# Side-chain edits in a minibinder against bacterial FabZ

The starting design is a 66-residue, three-helix minibinder that sits against 3-hydroxyacyl-[acyl-carrier-protein] dehydratase FabZ, mainly through its second and third helices. All structures and outcomes here are computed, and none has been tested experimentally.

Target: MDNKVLDIKQIMKKLPHRYPFLLVDRVLDYELGKWIKAIKNLTMNELFFQGHFPMEPVMPGVLMIEALAQTGGILALLEHQDKENMLAFFMTIDNVKFRKPAVPGDQLLLNVTIDKIVRGSIVKTHGEVTVDGKIICEGDLMFSVFDGNKKEARENG

Starting binder: SEEDIEELVERYKKEADELVDKVIKEKGFSPPNVVLNFLEAIKQTDDVNVQLYILSKLREILAAHQ

Here is the predicted structure of the unmutated complex.
Amino acid sequence: MDNKVLDIKQIMKKLPHRYPFLLVDRVLDYELGKWIKAIKNLTMNELFFQGHFPMEPVMPGVLMIEALAQTGGILALLEHQDKENMLAFFMTIDNVKFRKPAVPGDQLLLNVTIDKIVRGSIVKTHGEVTVDGKIICEGDLMFSVFDGNKKEARENG
Amino acid sequence: SEEDIEELVERYKKEADELVDKVIKEKGFSPPNVVLNFLEAIKQTDDVNVQLYILSKLREILAAHQ
């Protein structure tokens, strides 16, 4: 039935990210080529609360965007699930809005929708982070997908 | 265009490298301090694109020290 749910072990097979920078706990649902929904649970034990901020733990806004990027990366890599070494790299973000801080105890709902795929490898998306039914962060993310075993065609050189 | 975006991405990466190198030079880098170094480098820019590339660079540095 819910074969579109991915647990952390399945996520780790798709993404190279590991502790403390893997920011997606579970994929809840997706539609290939269209959208993905995932979650990140925030606890007081998140590494980034160590320095941000000593008396007021607040998730750095860029990490909410990173979580959206990882979520979008999972969706893009699901299109290529027959290849083990596909990688997704963030390229740019535009139109970023940080509306409300995320704090320990929050569950981040990570929603990424594909707007356009260019040349089959560049993905333009819109991402939204929701807590308790309210959008707290959003942005337009562009990333690329490529075979990590190839030496050519690297956008970063 | 895509070529313009690729040049922009390279600029973000270069700027991120410079900011990370500055923080490492000033504060050092070791596993116990990785979070503070990460946050300090990110604070030296307001550009979220550069911040995301700083994140990527610090992840690479941390992975190399395992």

Binder helix 3 runs across the target's helical residues V62, L63, I65 and E66 and meets its strand at F90 to I93. Helix 2 reaches target L47, F48, G51 and H52, and both helices touch target loop residue F21. Helix 1 adds scattered contacts, including target M91.

Each design is compared with the parent, meaning the best design so far. Residues belong to the binder unless marked as the target's.

## Q51M

Q51, in helix 3, rests against target V62. With methionine there, the design ranks far worse and has no reliable placement on FabZ. Methionine looks like a reasonable partner for valine, so that contact does not explain the loss.

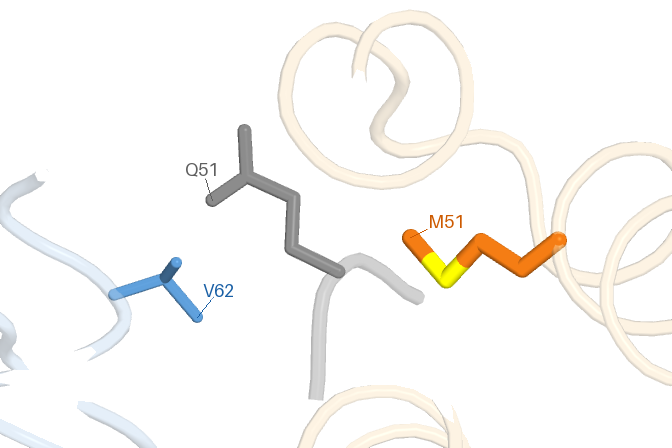
Q51M is overlaid on the parent's pose beside target V62, with the old side chain gray, the new one orange and target residues blue. Here and below, any dashes link polar atoms that lie close in one sampled model; only those that persist from model to model count as bonds in the text.

## V34Y/L52Y

V34 in helix 2 has no consistent target contact, while L52 in helix 3 nestles among target V62, I65, E66 and F90. Predicted binding is much weaker with the two tyrosines. No clear binding mode emerges. Crowding at 52 is plausible, though V34Y may contribute.

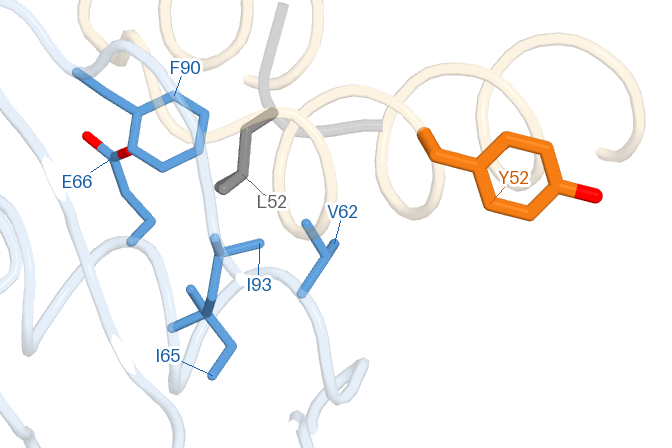
L52Y is overlaid on the parent's pose among target V62, I65, E66, F90 and I93.

## V48Y/N49Y

In helix 3, V48 touches target I65, I93 and F98, while N49 lies against target T92 and I93 and hydrogen-bonds to the latter's backbone. The pair is expected to hurt badly. The binder's position becomes uncertain, perhaps because adjacent rings cannot fit while preserving that bond.

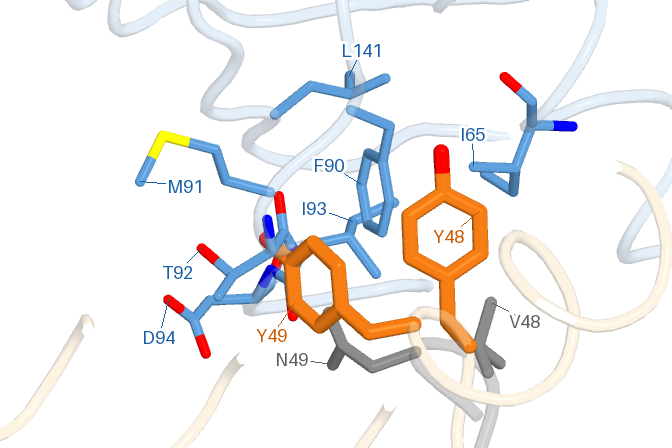
V48Y/N49Y is overlaid on the parent's pose near target I65, F90, T92 and I93.

## V35Q/L52P

V35 in helix 2 contacts target L47 and F48, and L52 fills the space between the target's helix and strand. This design ranks far worse, with no dependable docking. Proline probably disrupts helix 3, and glutamine brings a polar group to a greasy patch, so either could be responsible.

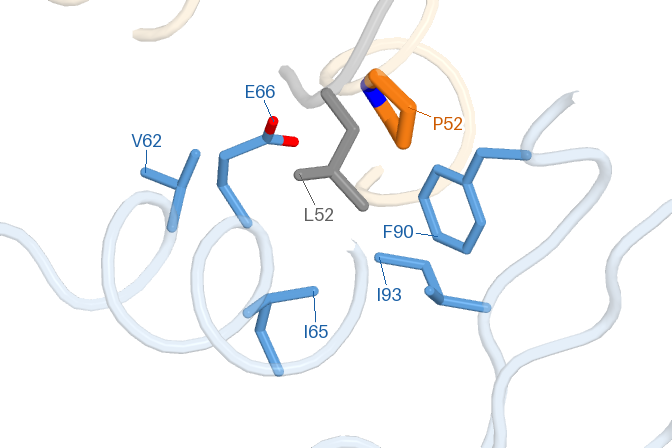
L52P is shown with target V62, I65, E66, F90 and I93.

## V34W/Y53F

V34 has no regular partner, whereas Y53 in helix 3 lies against target F90 and M91 and hydrogen-bonds to their backbone. Predicted binding is far weaker, and the complex has no well-defined arrangement. Losing the tyrosine hydroxyl is a likely cost, but it cannot be separated from adding tryptophan.

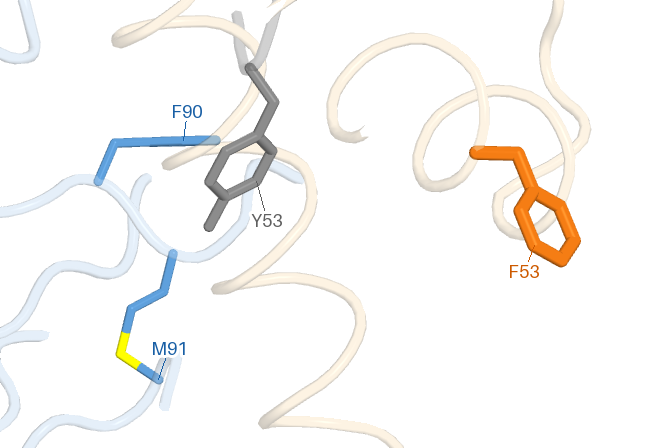
Y53F is overlaid on the parent's pose beside target F90 and M91.

## V48I/L62Y

These edits lie at opposite ends of helix 3, where V48 meets target I65, I93 and F98, and L62 meets target F21. The design ranks far better and becomes the parent.

I48 keeps target I93 and F98 and trades target I65 for V62, while Y62 covers target P20 as well as F21. Nearby packing shifts: V34 gains target F21, F38 replaces I42 against target V62, and L55 leaves target L63. Isoleucine may fill its hydrophobic site more fully, and aromatic rings often stack well on proline, but this comparison cannot divide the credit.

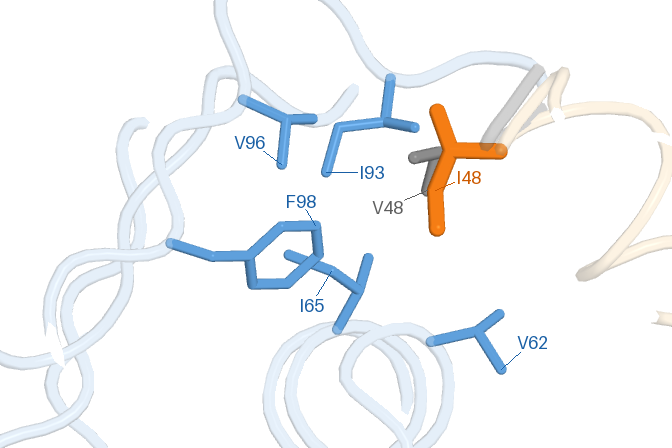
V48I is shown with target V62, I65, I93, V96 and F98.

## S30T/S56Q

Neither S30, in a loop, nor S56, in helix 3, touches the target consistently. Together the edits are expected to hurt considerably. T30 still has no partner and Q56 only grazes target F89 and F90, while F38 loses target V62 and L39 loses target G51 and H52. Helix 2 may have shifted, though the cause is unclear.

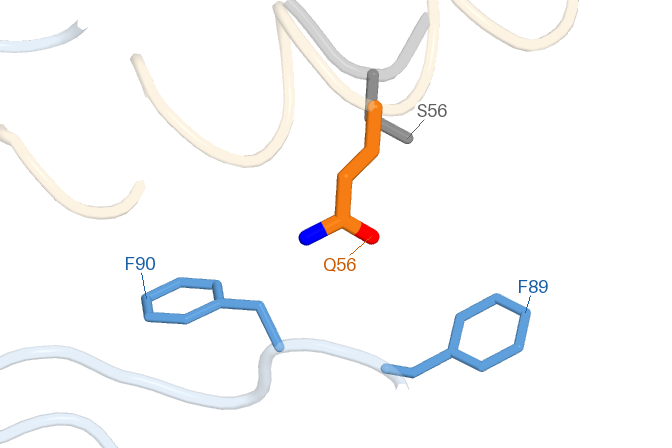
S56Q is shown beside target F89 and F90.

## Q51M/A63S

Q51 leans on target V62, and A63, late in helix 3, has no lasting contact. The result ranks far worse and cannot be placed with confidence. Since Q51M did the same alone, it is the likelier cause.

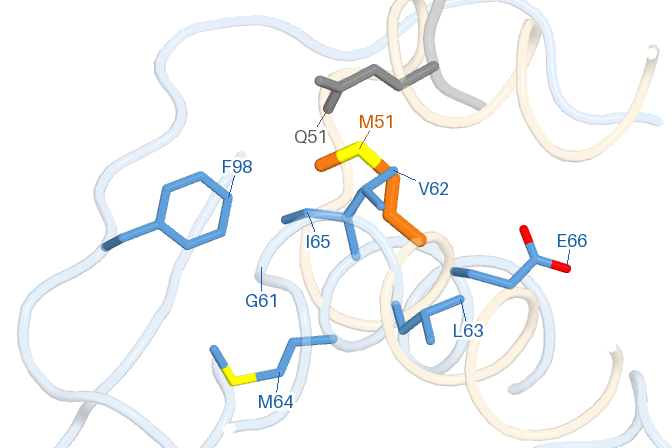
Q51M is overlaid on the parent's pose near target V62, L63, I65, E66 and F98.

## V9W/L52F

V9 in helix 1 touches target M91, and L52 sits against target V62, I65, E66 and F90. With both enlarged, predicted binding is much weaker. There is no trustworthy bound structure to inspect, but the result fits a site at 52 that accommodates rings poorly. W9 may also interfere.

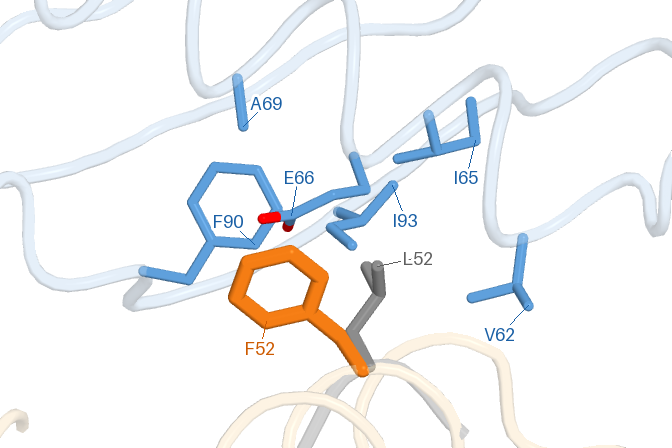
L52F is shown with target V62, I65, E66, A69, F90 and I93.

## P32D

P32 lies in the loop before helix 2, without a stable target contact. Aspartate is expected to help greatly, and it joins V48I/L62Y in the parent.

D32 also stays off the target. Elsewhere, L52 gains target I93 and I48 loses target V62, which hardly explains so large a gain. Aspartate often stabilizes the start of a helix, so it may help position helix 2.

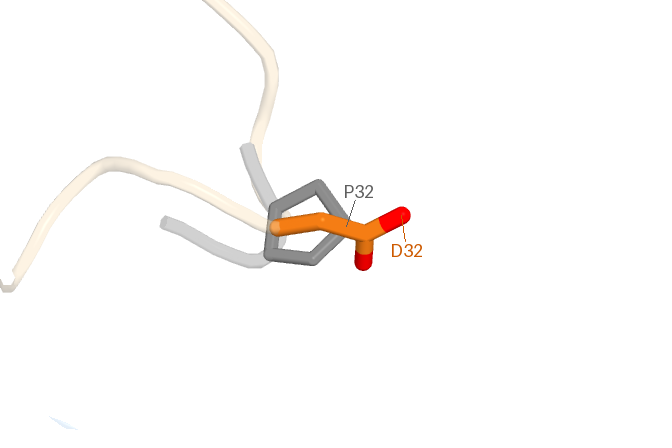
P32D is shown with no target residue near enough to draw.

## I48Y/Y62M

I48 now contacts target I93 and F98, while Y62 covers target P20 and F21. This design ranks worse. Y48 reaches target V62, I65, V96 and F98 but gives up I93, and M62 retains only target P20. The new packing apparently fails to make up for what is lost.

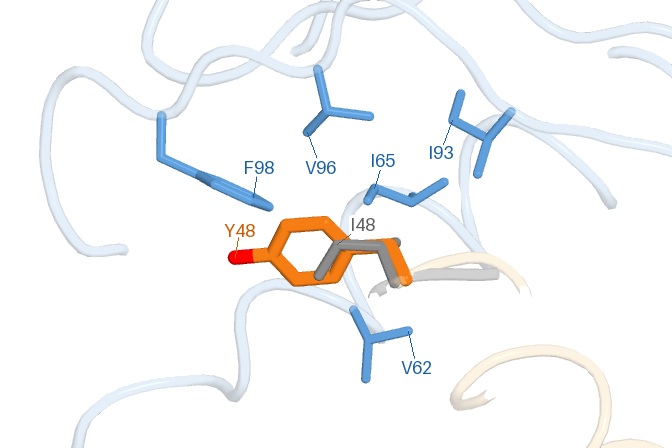
I48Y is shown with target V62, I65, I93, V96 and F98.

## F38T/Y53A

F38 in helix 2 presses against target V62 and L63. Y53 touches target F90 and bonds to the strand's backbone. Removing both rings leaves predicted binding far weaker.

T38 merely brushes target F21, A53 has no persistent contact, and I48 loses target F98. Small gains elsewhere probably cannot replace the lost hydrophobic surface and hydrogen bonding.

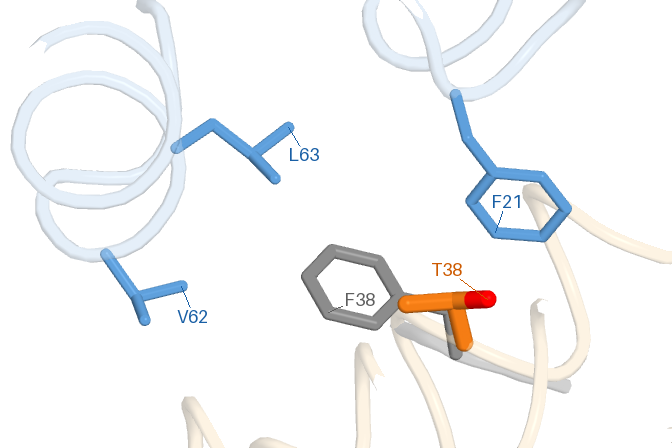
F38T is shown with target F21, V62 and L63.

## L58V

L58 in helix 3 only skims target F21. Valine ranks worse. It makes the same glancing contact, so the interface offers no explanation, although valine's lower helix propensity could matter.

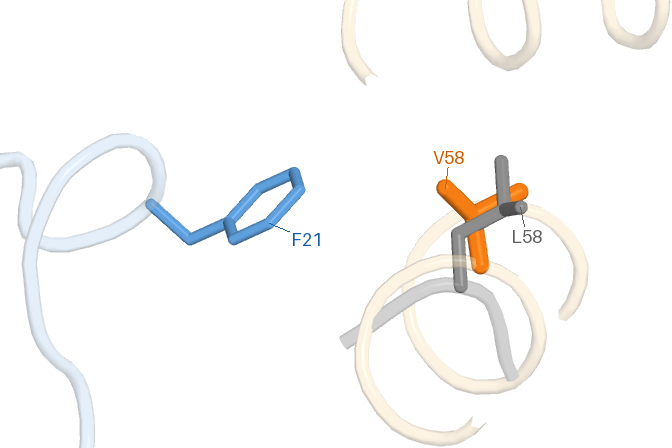
L58V is shown beside target F21.

## V9L

V9 rests on target M91. Lengthening it to leucine is expected to hurt. L9 touches the same residue and finds no new partner, leaving the reason for the loss unclear.

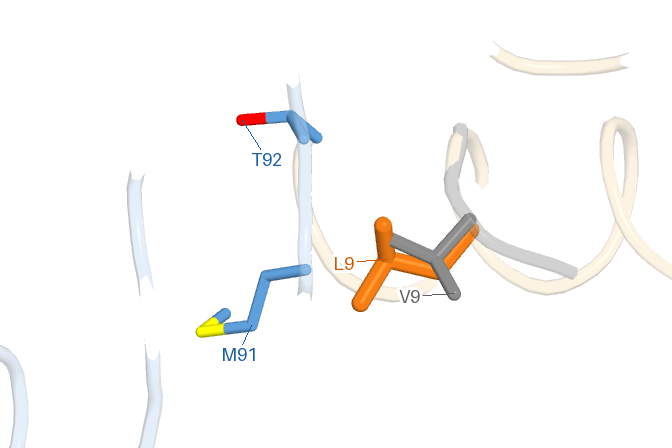
V9L is shown with target M91 and T92.

## F38I/L55V

F38 contacts target V62 and L63, and L55 in helix 3 contacts target F21 and E66. The ranking is essentially unchanged, so the parent stays.

I38 moves to target F21, V55 adds target L63, and I42 regains target V62. The same hydrophobic patch remains covered by different side chains, which may explain the tie.

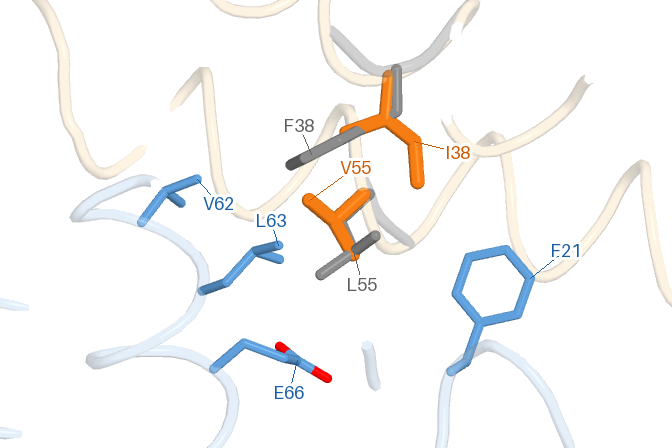
F38I/L55V is shown with target F21, V62, L63 and E66.

## L39E/Y62K

L39 in helix 2 lies against target F48, G51 and H52, and Y62 against target P20 and F21. Predicted binding is weaker with the charged pair. E39 hydrogen-bonds to the backbone of target G51 but loses H52, and K62 loses target F21. Although V34 picks up target P20, partly burying charges probably costs more than the new contacts return.

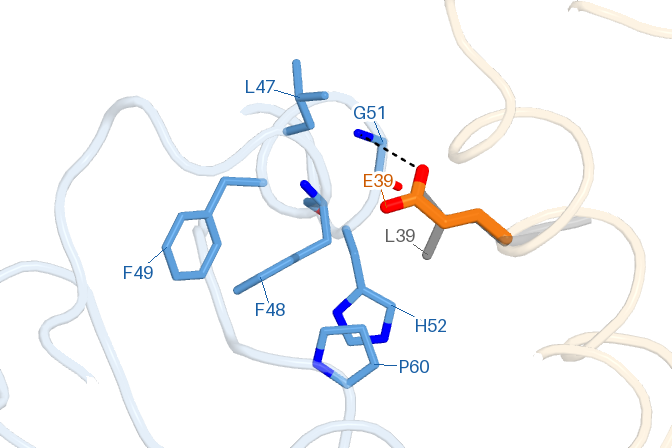
L39E is shown with target L47, F48, G51 and H52.

## N49Q/R59I

N49 bonds to the backbone of target I93, and R59, further along helix 3, lies against target H17 and F21. This combination ranks far worse.

Q49 keeps the bond and adds packing against target I93, but I48 loses its own contact there. I59 no longer reaches target H17, and Y62 slips off target F21. Both ends of the helix seem disturbed, so neither edit can take sole blame.

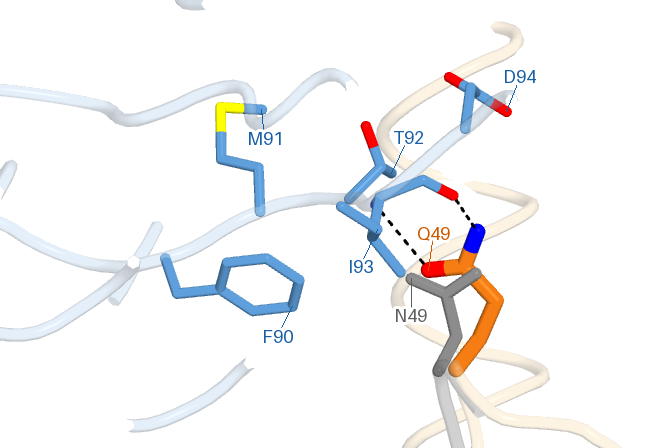
N49Q is shown with target F90, M91, T92, I93 and D94.

## K27H/I48V

K27 in helix 1 makes no sustained target contact, and I48 touches target I93 and F98. Predicted binding is about the same, and the parent is kept.

H27 remains off the interface, while V48 holds the same partners as isoleucine. Unless H27 masks a loss, this suggests that L62Y supplied much of the gain from V48I/L62Y.

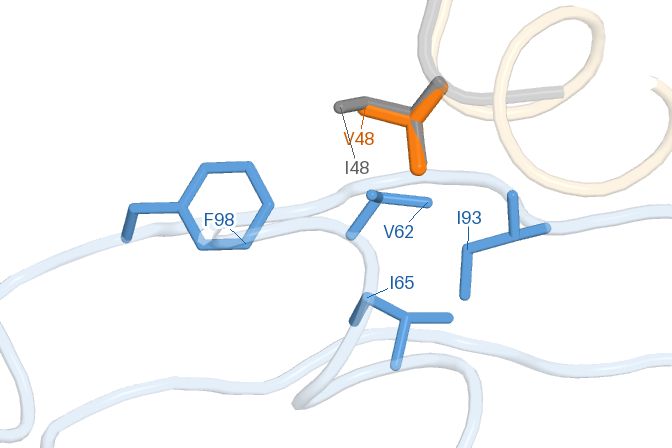
I48V is shown with target V62, I65, I93 and F98.

## L52W

L52 is surrounded by target V62, I65, E66, F90 and I93. Tryptophan is expected to hurt severely.

W52 forms a hydrogen bond to target E66 but loses target I65. Helix 2 also rearranges, gaining some contacts while V34, V35 and F38 lose target F21, F48 and V62, respectively. The ring probably pushes the binder out of its close fit, and here the loss belongs to position 52 alone.

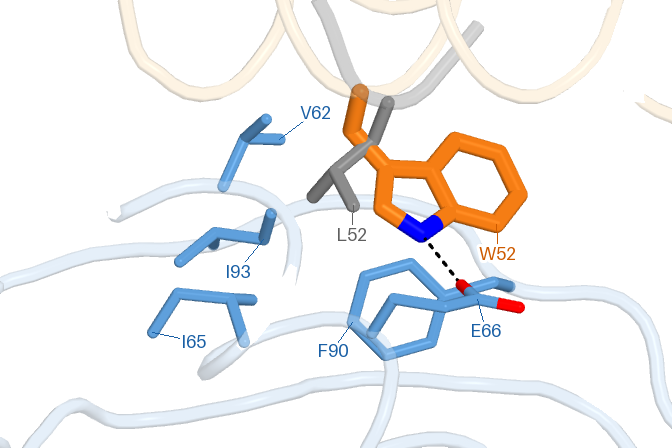
L52W is shown with target V62, I65, E66, F90 and I93.

## P32D/V48I/L62Y

The best design carries these three edits, ranks far better than the start and has a confidently predicted interface.

Final binder: SEEDIEELVERYKKEADELVDKVIKEKGFSPDNVVLNFLEAIKQTDDINVQLYILSKLREIYAAHQ

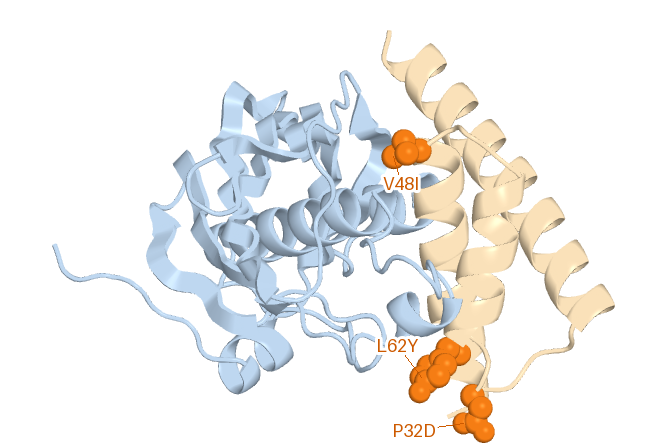
The final complex shows the target in pale blue and the binder in pale orange, with the P32D, V48I and L62Y side chains as orange spheres.

## What FabZ wants from a binder

The predictions favor a closely fitted hydrophobic face on helix 3, with leucine at 52 between the target's helix and strand, and valine or isoleucine at 48 against target I93 and F98. Beside them, N49 and Y53 hydrogen-bond to the target strand's backbone, and glutamine is preferred over methionine at 51. At the far end, R59 and an aromatic Y62 cover target H17, P20 and F21.

On helix 2, they favor nonpolar V35 and L39 around target F48, with aspartate at 32 in the preceding loop. Positions 38 and 55 tolerate at least one joint swap to smaller hydrophobic residues, while V9 and L58 fare better than their conservative replacements.

The clearest things to avoid are a bulky ring at 52 and methionine at 51. Paired edits also argue, less directly, against proline within helix 3, tyrosine at 48, charges at 39 and 62, and removing the hydroxyl at 53. In these models, a new hydrogen bond does not rescue a design that gives up close packing.